Side-chain swaps in a minibinder against a RluA family pseudouridine synthase

The target is a RluA family pseudouridine synthase from Bacteroidota, or possibly one domain of it: MEILYEDNHVLAVNKAPGVLVQSDITGDICLADMVKLYLKETYNKPGNVFAGVVHRIDRPVSGVVLFAKTGKALERLNQMFKDRTISKTYWAVVKNKPNPEQATLVHYLIKDPKTNKSKAYLAPRPDTKRAELHYELLRQSNHYYLLQVTPITGRHHQIRAQLSAIGCPIKGDVKYGFDRPNPDASIHLHARSISFVHPVKKNDLTITANPPHETVWNALTH

The starting design is a helical minibinder of 87 residues: MSQLQRLLIKHLAMTTAANTDGSGEVTLSEDDEDIRLVMKFLRYFRRVLSEEEFEELFNEMRKKMKEEGLTGEQRRQSMEQVERQLQ

Folding the sequences together gives this model.
């Protein structure tokens, strides 16, 4: 488990693809379990340790995930996510070049609980939630395009659904229209950075996670 | 050996010591959060490691318990209870 930043109140880790941030009903190991084990044994803490989940990224997605180590940090970080005072940047790999090469996307998303898939509409519809992101083309290789994505909202599968809706499904994201899965069941969506005011120290922080070391990521990010 | 494997190895040794009574009896129950965490990680490693790598993880757990001063009987009881719960 790669630790990106740690102090007394905050821990940031680079989540590998295929790991849930928080346990679901299956009880499978999650990133929060890894954080608990790390804190217990690194600081010799018997009994329960605090690993406060403040946000999540999807199971197949990689990148920076923030945890609260204290109740004070948890409360303040939760409020900051609610108020949208935390900035996030993603990298997404797509096979189809977006046109225009940068734009703000607004869609209205609704989750189907049976398929766990979000559908994107161009106009408001009953039970939809407004979703907004900005994307820009950063680089290209012979076969793929690297997009920088800045979500303004944080809806379920938002980036995956919105990029698919403009004809740019994320590499490996079969659920949203890519033609084949990645060998490891990941998708090429990466939480690149998170920026916020420290909940206790009040200094500005930017925490950055490098993408997984593999051929497609390496070709686009080196 | 991975960072998570090393942390788990230490965690089982500490948990075994903490769950040994005055007569030297070891009791590892999933009513204990520390034991639930051990079992969660062991079920994960059983899925992702080869049989040889998983056996080496168990050998390292026994070795760490010895290094922490656990008796041969404490180590035997700990490993036996863990193996039962993995079934």
């Amino acid at each position: 488990m790669e630790i990106l930043y740690e102090d007394n109140h905050v821990l940031a880790v680079n989540k590998a693809p295929g790991v849930l941030v928080q346990s679901d009903i299956t009880g499978d190991i999650c990133l929060a379990d890894m954080v608990k084990l790390y804190l217990k044994e690194t600081y010799n803490k018997p009994g329960n340790v605090f690993a406060g989940v403040v946000h999540r990224i999807d199971r197949p997605v990689s990148g920076v995930v923030l945890f609260a180590k204290t109740g004070k940090a948890l409360e303040r970080l939760n409020q900051m996510f609610k108020d949208r005072t935390i900035s996030k940047t993603y990298w997404a790999v797509v096979k189809n070049k977006p046109n225009p090469e940068q734009a703000t996307l607004v869609h209205y998303l609704i989750k189907d609980p049976k398929t766990n898939k979000s559908k994107a509409y161009l106009a408001p519809r009953p039970d939809t939630k407004r979703a907004e992101l900005h994307y820009e083309l950063l680089r290209q290789s012979n076969h793929y395009y690297l997009l920088q994505v800045t979500p303004i909202t944080g809806r379920h599968h938002q980036i995956r659904a919105q990029l698919s809706a403009i004809g740019c499904p994320i590499k490996g994201d079969v659920k949203y229209g890519f033609d084949r899965p990645n060998p490891d069941a990941s998708i090429h969506l990466h939480a690149r950075s998170i920026s916020f005011v420290h909940p206790v120290k009040k200094n500005d922080l930017t925490i950055t996670a490098n993408p997984p070391h593999e051929t497609v990521w390496n070709a686009l990010t080196h | 050996m991975s960072q998570l494997q090393r942390l788990l190895i230490k965690h089982l040794a500490m948990t075994t010591a903490a769950n040994t009574d005055g007569s030297g009896e070891v009791t590892l129950s999933e009513d204990d959060e520390d034991i639930r965490l051990v079992m969660k990680f062991l079920r994960y490693f059983r899925r992702v490691l080869s049989e040889e790598e998983f056996e080496e993880l168990f050998n390292e757990m026994r070795k760490k318990m010895k290094e922490e001063g656990l008796t041969g009987e404490q180590r035997r009881q700990s490993m036996e209870q863990v193996e039962r719960q993995l079934q």

All the structures and outcomes here are computed, so they are plausible predictions that no experiment has checked.

The site centres on a target helix carrying D33, M34, K36, L37, Y38, K40 and E41, a hydrophobic patch bordered by charges, with loops on either side. From the binder's first helix, L4 rests on target M34, L7 on target L37 and Y38, and K10 and H11 meet target E41. From its second helix, F41 and Y44 cover target I29, while D34 pairs with target K40. Both chains have an L37 and a K40: the binder's L37 lies against the target's, and the binder's K40 forms a salt bridge with target D33.

Round 1 makes K10R/H11F in the binder's first helix. K10 lies against target E41 and hydrogen bonds to its backbone and to target N44. H11 touches target L37, K40 and E41, with a hydrogen bond to the glutamate. The pair scores above the start and becomes the best design so far. R10 forms a salt bridge with target E41, and F11 sits on target L37, K40 and P46. Binder L7 and M14 also gain contact with target E41, and M14 with target P46. Arginine plausibly takes care of the charge while phenylalanine covers nonpolar surface, though their contributions cannot be separated.

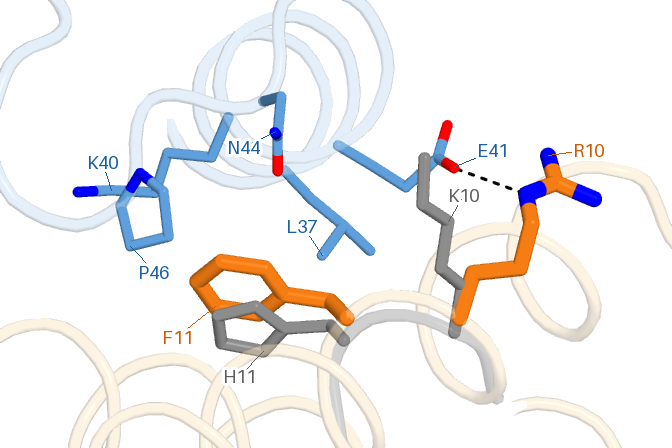
Binder K10R/H11F beside target L37, K40, E41, N44 and P46, with old side chains gray, new ones orange and target residues blue. Here and below, any dashes link polar atoms that lie close in one sampled model; the text goes by what most predictions agree on, which may be fewer bonds.

Round 2 tries Q3N/F41L. Binder Q3 hydrogen bonds to the backbone of target M1, and F41, on the second helix, spans target I29, D33, M34 and L37. The variant scores far below the best design so far and is dropped. N3 finds no lasting partner, and L41 keeps only target I29 and L37. Both side chains are smaller than those they replace, so lost reach at either position could be responsible.

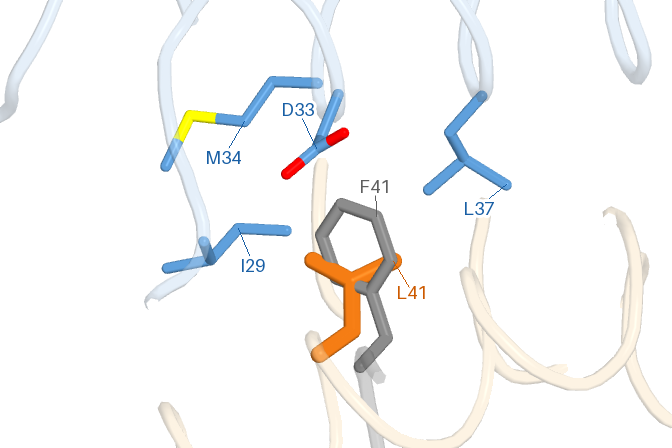
Binder F41L with target I29, D33, M34 and L37.

In round 3 the swap is E33F, at a second-helix glutamate that only grazes target K36 and K40. It scores below the best design so far, so E33 stays. The ring reaches target K40, N48 and V49, but binder F11, M14 and D34 all lose target P46. Making room for a ring at this edge may shift its neighbours off the target loop.

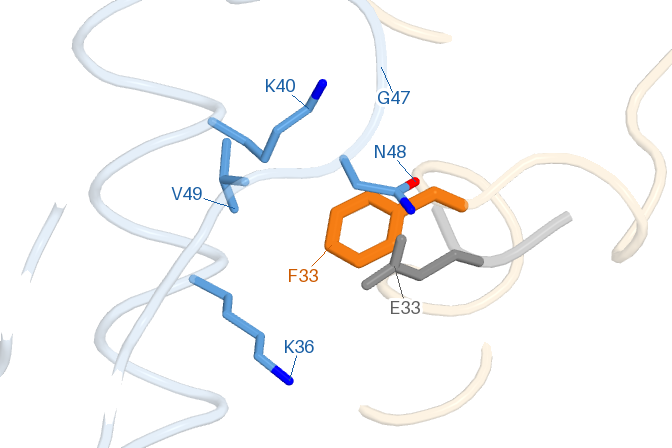
Binder E33F with target K36, K40, G47, N48 and V49.

Round 4 moves one residue along with D34F. The aspartate forms a salt bridge with target K40, touches target P46 and hydrogen bonds to the backbone of target G47. The result scores far below the best design so far and is discarded. The binder can no longer be placed reliably, leaving no new contacts to read. A phenyl ring can make neither polar interaction, and it may also crowd the loop.

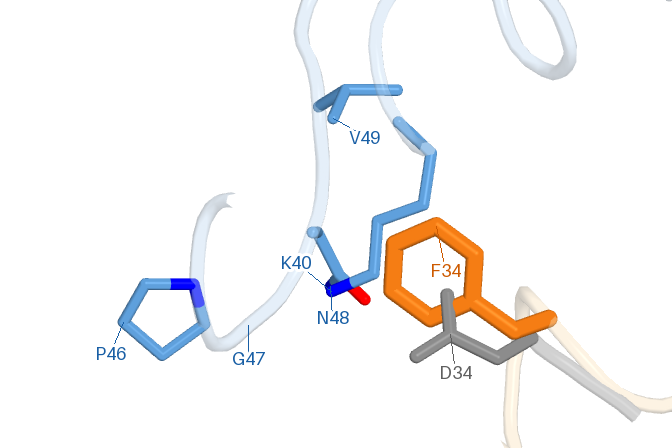
Binder D34F with target K40, P46, G47, N48 and V49.

Round 5 combines L7Y/F41L. Binder L7 lies on target L37, Y38 and E41, and binder F41 on target I29, D33, M34 and L37. This pair scores far below the best design so far and is not kept. Y7 has the same partners as the leucine, while L41 again gives up target D33 and M34. Suspicion falls on F41L, which is shared with round 2, but it is never tested alone and the tyrosine's bulk could also cost something.

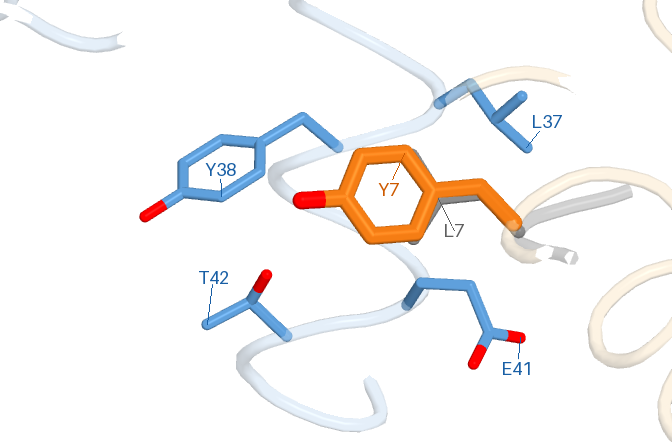
Binder L7Y with target L37, Y38, E41 and T42.

Round 6 changes both helices with F11Y/L37K. Binder F11 covers target L37, K40 and P46, and binder L37 lies along target D33, K36, L37 and K40. Scoring far below the best design so far, the variant is set aside. No dependable arrangement of the complex emerges. A lysine facing a leucine and flanked by target lysines seems a poor match, although the added hydroxyl at position 11 may contribute.

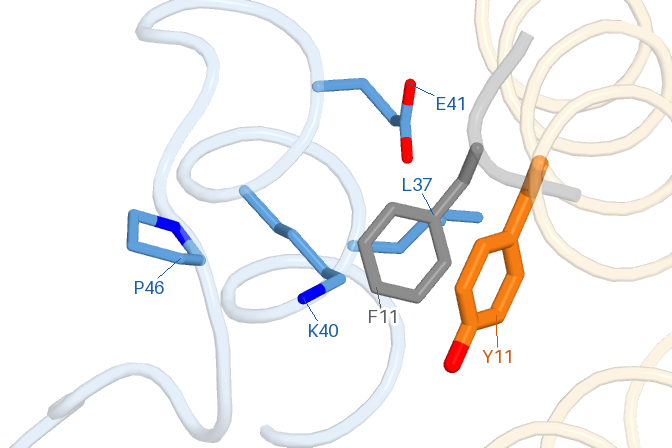
Binder F11Y with target L37, K40, E41 and P46.

Round 7 tests E33L, replacing the glutamate that brushes target K36 and K40. It scores far below the best design so far and is rejected. L33 only skims target N48, and binder F11 and M14 lose target P46, as they do with phenylalanine here. A hydrophobic group at this rim probably stays largely exposed, and it removes a negative charge near the target's lysines.

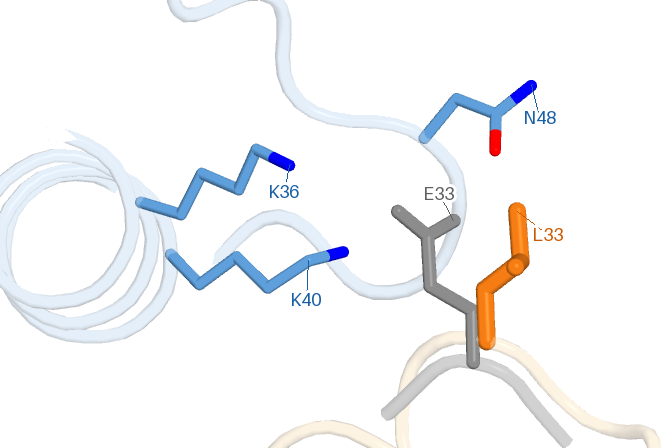
Binder E33L with target K36, K40 and N48.

Round 8 brings D34S, at the aspartate that pairs with target K40 and meets the loop at target P46 and G47. The swap scores below the best design so far, and D34 remains. Serine hydrogen bonds to target K40 and the backbone of target P46, while binder E33 takes up a salt bridge to that lysine. A small polar residue seems to do part of the aspartate's job, which would explain a milder loss than with phenylalanine.

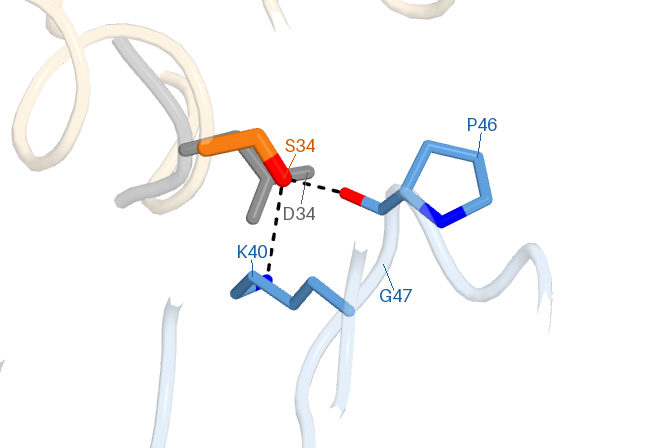
Binder D34S with target K40, P46 and G47.

Round 9 makes F11R, exchanging the ring that rests on target L37, K40 and P46. This scores far below the best design so far and goes no further. The arginine lies along target L37, K40 and E41, hydrogen bonds to the lysine's backbone and forms a salt bridge with the glutamate. However, binder positions 11, 14 and 34 all lose target P46, and binder M14 loses target E41. The new polar bonds probably cannot repay the lost packing and the cost of stripping water from a charge.

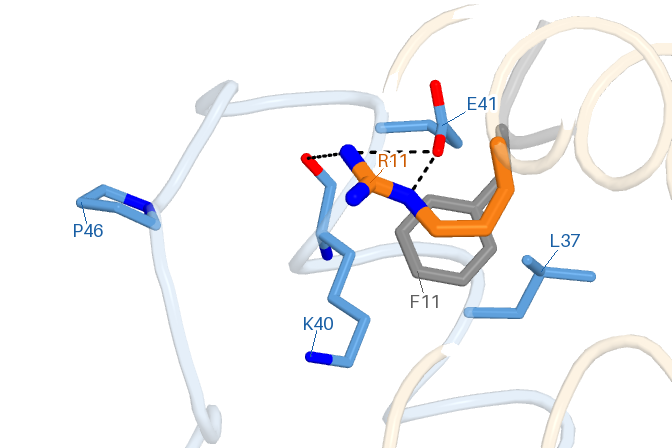
Binder F11R with target L37, K40, E41 and P46.

Round 10 pairs Q3W/E33D. Binder Q3 bonds to the backbone of target M1, and binder E33 sits at the fringe of target K36 and K40. Together they score far below the best design so far, and neither is retained. W3 lies against target M1 and Y38 without the hydrogen bond, the new aspartate just reaches target N48, and binder M14 comes away from target E41 and P46. Either the bulky indole or the shorter acid might unsettle the fit.

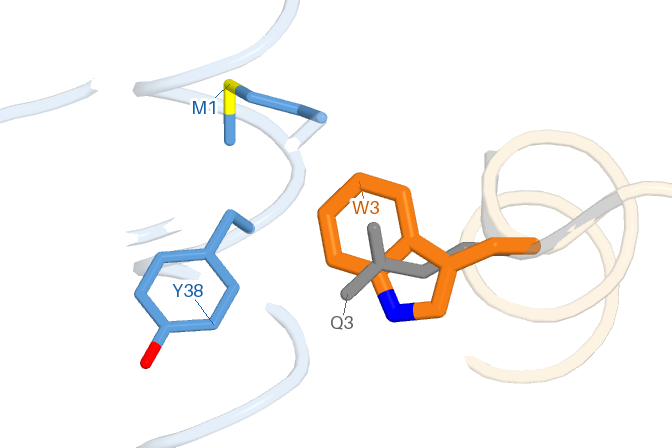
Binder Q3W with target M1 and Y38.

Round 11 is F11L/E33K, changing the ring over target L37, K40 and P46 and the glutamate near target K36 and K40. The combination scores far below the best design so far and is dropped. L11 touches target L37 and E41, and K33 has only glancing contact with target N48. Binder D34 loses target P46 and G47, and binder M14 loses target E41. Leucine may be too small to reach the loop, and the reversed charge may be unwelcome beside the target's lysines.

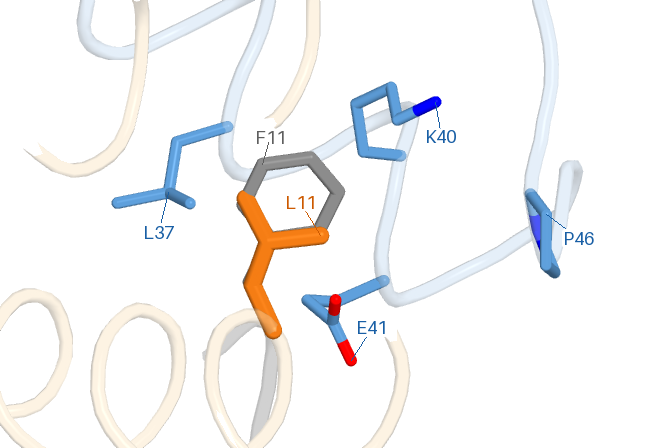
Binder F11L with target L37, K40, E41 and P46.

Round 12 tries L7M, where the first-helix leucine lies against target L37, Y38 and E41. It scores above the best design so far and takes its place, joining K10R/H11F. Methionine touches the same target residues, so the contacts alone do not explain the gain. Its flexible, unbranched chain may simply fit this surface more closely.

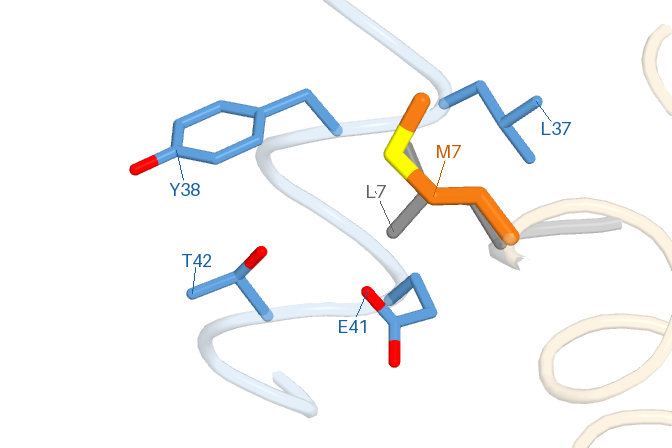
Binder L7M with target L37, Y38, E41 and T42.

Round 13 makes M61G in the binder's third helix, at a residue with no persistent target contact. The variant scores about level with the best design so far, and M61 is kept. Glycine makes no lasting contact either, consistent with a position away from the interface. Glycine generally destabilizes helices, but no such cost is apparent here.

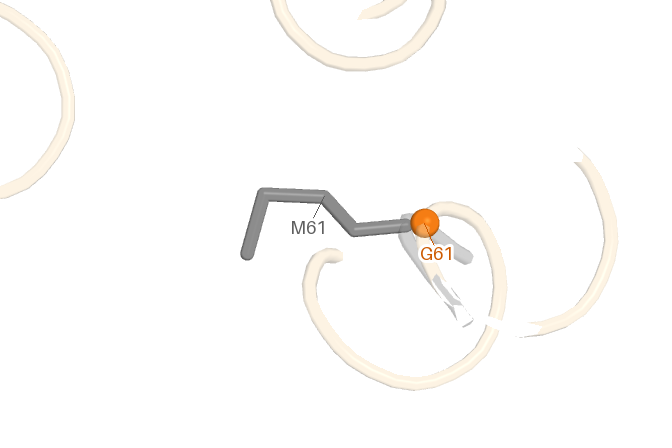
Binder M61G, with no target residue near enough to draw.

Round 14 applies Q3N/M14F to the first helix. Q3 bonds to the backbone of target M1, and M14 now rests on target E41 and N44. The result scores below the best design so far and is not carried forward. N3 again loses the hydrogen bond, and F14 keeps only target N44. The shorter amide, the stiffer ring or both could account for the decline.

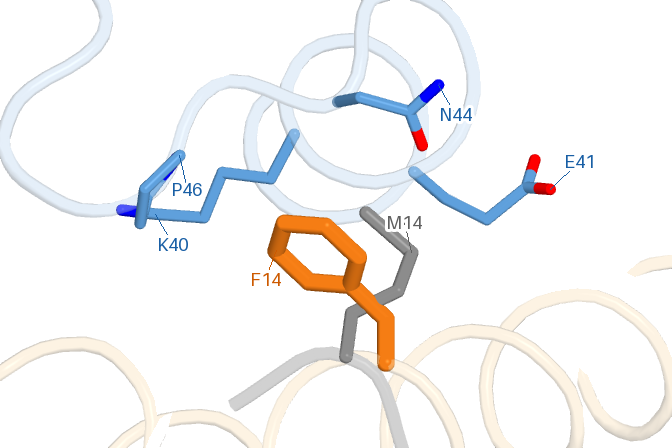
Binder M14F with target K40, E41, N44 and P46.

Round 15 puts F41K/R47L into the second helix. F41 covers target I29, D33, M34 and L37, while R47 forms a salt bridge with target D28. This variant scores far below the best design so far and is discarded. Its position on the target is too uncertain to assign contacts. It puts a charge at a largely hydrophobic patch and removes an ion pair, and either might disrupt docking.

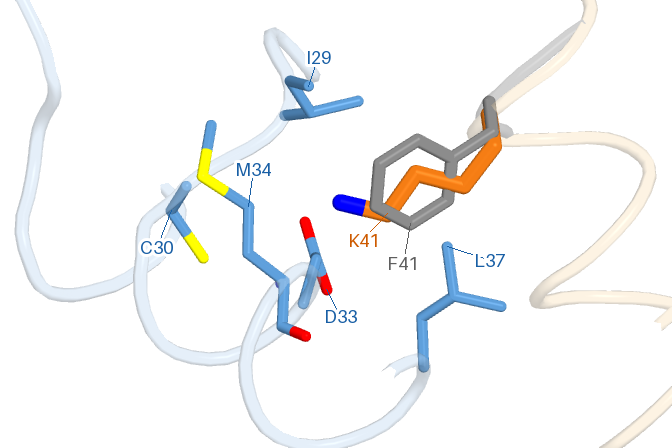
Binder F41K, laid onto the earlier design's pose, with target I29, C30, D33, M34 and L37.

Round 16 swaps adjacent residues with M7N/L8M. Binder M7 lies on target L37, Y38 and E41, whereas binder L8 hardly reaches target L37. The pair scores far below the best design so far and is left behind. N7 loses target Y38, M8 stays peripheral, and binder Q3 loses its bond to target M1. A short polar residue on the hydrophobic patch is the likelier cause, though L8M cannot be cleared.

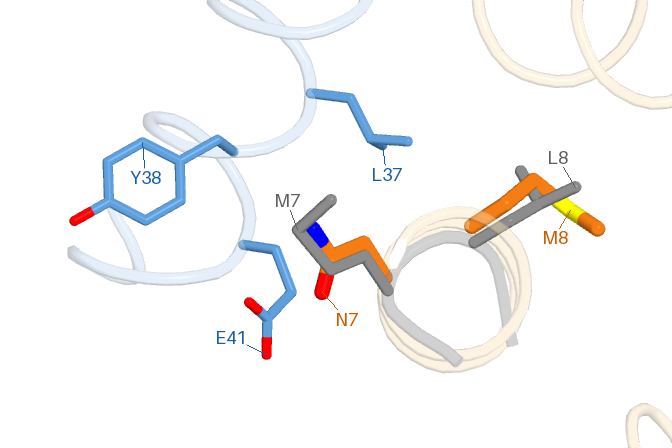
Binder M7N/L8M with target L37, Y38 and E41.

Round 17 tests M14Q/A17K on the first helix. M14 touches target E41 and N44, and A17 has no regular partner on the target. The variant scores about the same as the best design so far and is not adopted. Q14 only brushes target K40, E41 and N44, and K17 makes no stable contact. Binder E33 gains a salt bridge with target K40, while binder M7 loses target E41 and binder L37 loses target D33. These changes may offset one another, or the packing at position 14 may matter little.

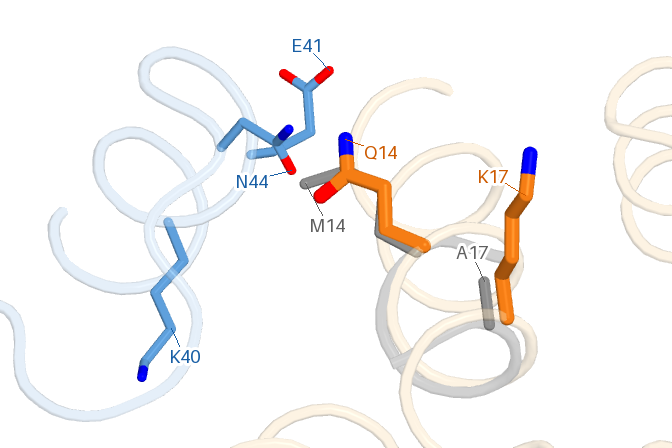
Binder M14Q/A17K with target K40, E41 and N44.

The best design overall is the one from round 12, carrying L7M/K10R/H11F. It scores far above the start, and its interface is predicted with confidence. Its sequence is: MSQLQRMLIRFLAMTTAANTDGSGEVTLSEDDEDIRLVMKFLRYFRRVLSEEEFEELFNEMRKKMKEEGLTGEQRRQSMEQVERQLQ

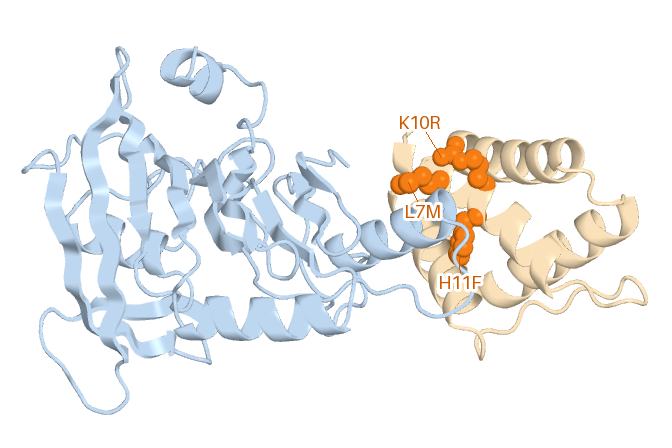
The whole final complex, with the target pale blue, the binder pale orange and the side chains changed by L7M/K10R/H11F as orange spheres.

The predictions favor a binder that covers the nonpolar surface around target I29, M34, L37 and Y38 with closely fitting hydrophobic side chains. On the binder, that means a flexible methionine at 7, phenylalanines at 11 and 41 and leucine at 37, flanked by L4 and Y44. Single swaps support the choices at 7 and 11, while the case for 37 and 41 rests on paired ones. Around this centre, the favored design meets polar groups with complementary partners: binder R10 with target E41, binder D34 with target K40, binder K40 with target D33, binder R47 with target D28, and binder Q3 with the backbone of target M1.

The predictions argue against putting charged or small polar residues in the hydrophobic centre, shrinking its rings, or replacing the binder's acids at 33 and 34 with hydrophobic groups. Glutamate is preferred at binder position 33 despite making little direct contact, and new contacts at the rim tend not to help when neighbouring residues lose theirs.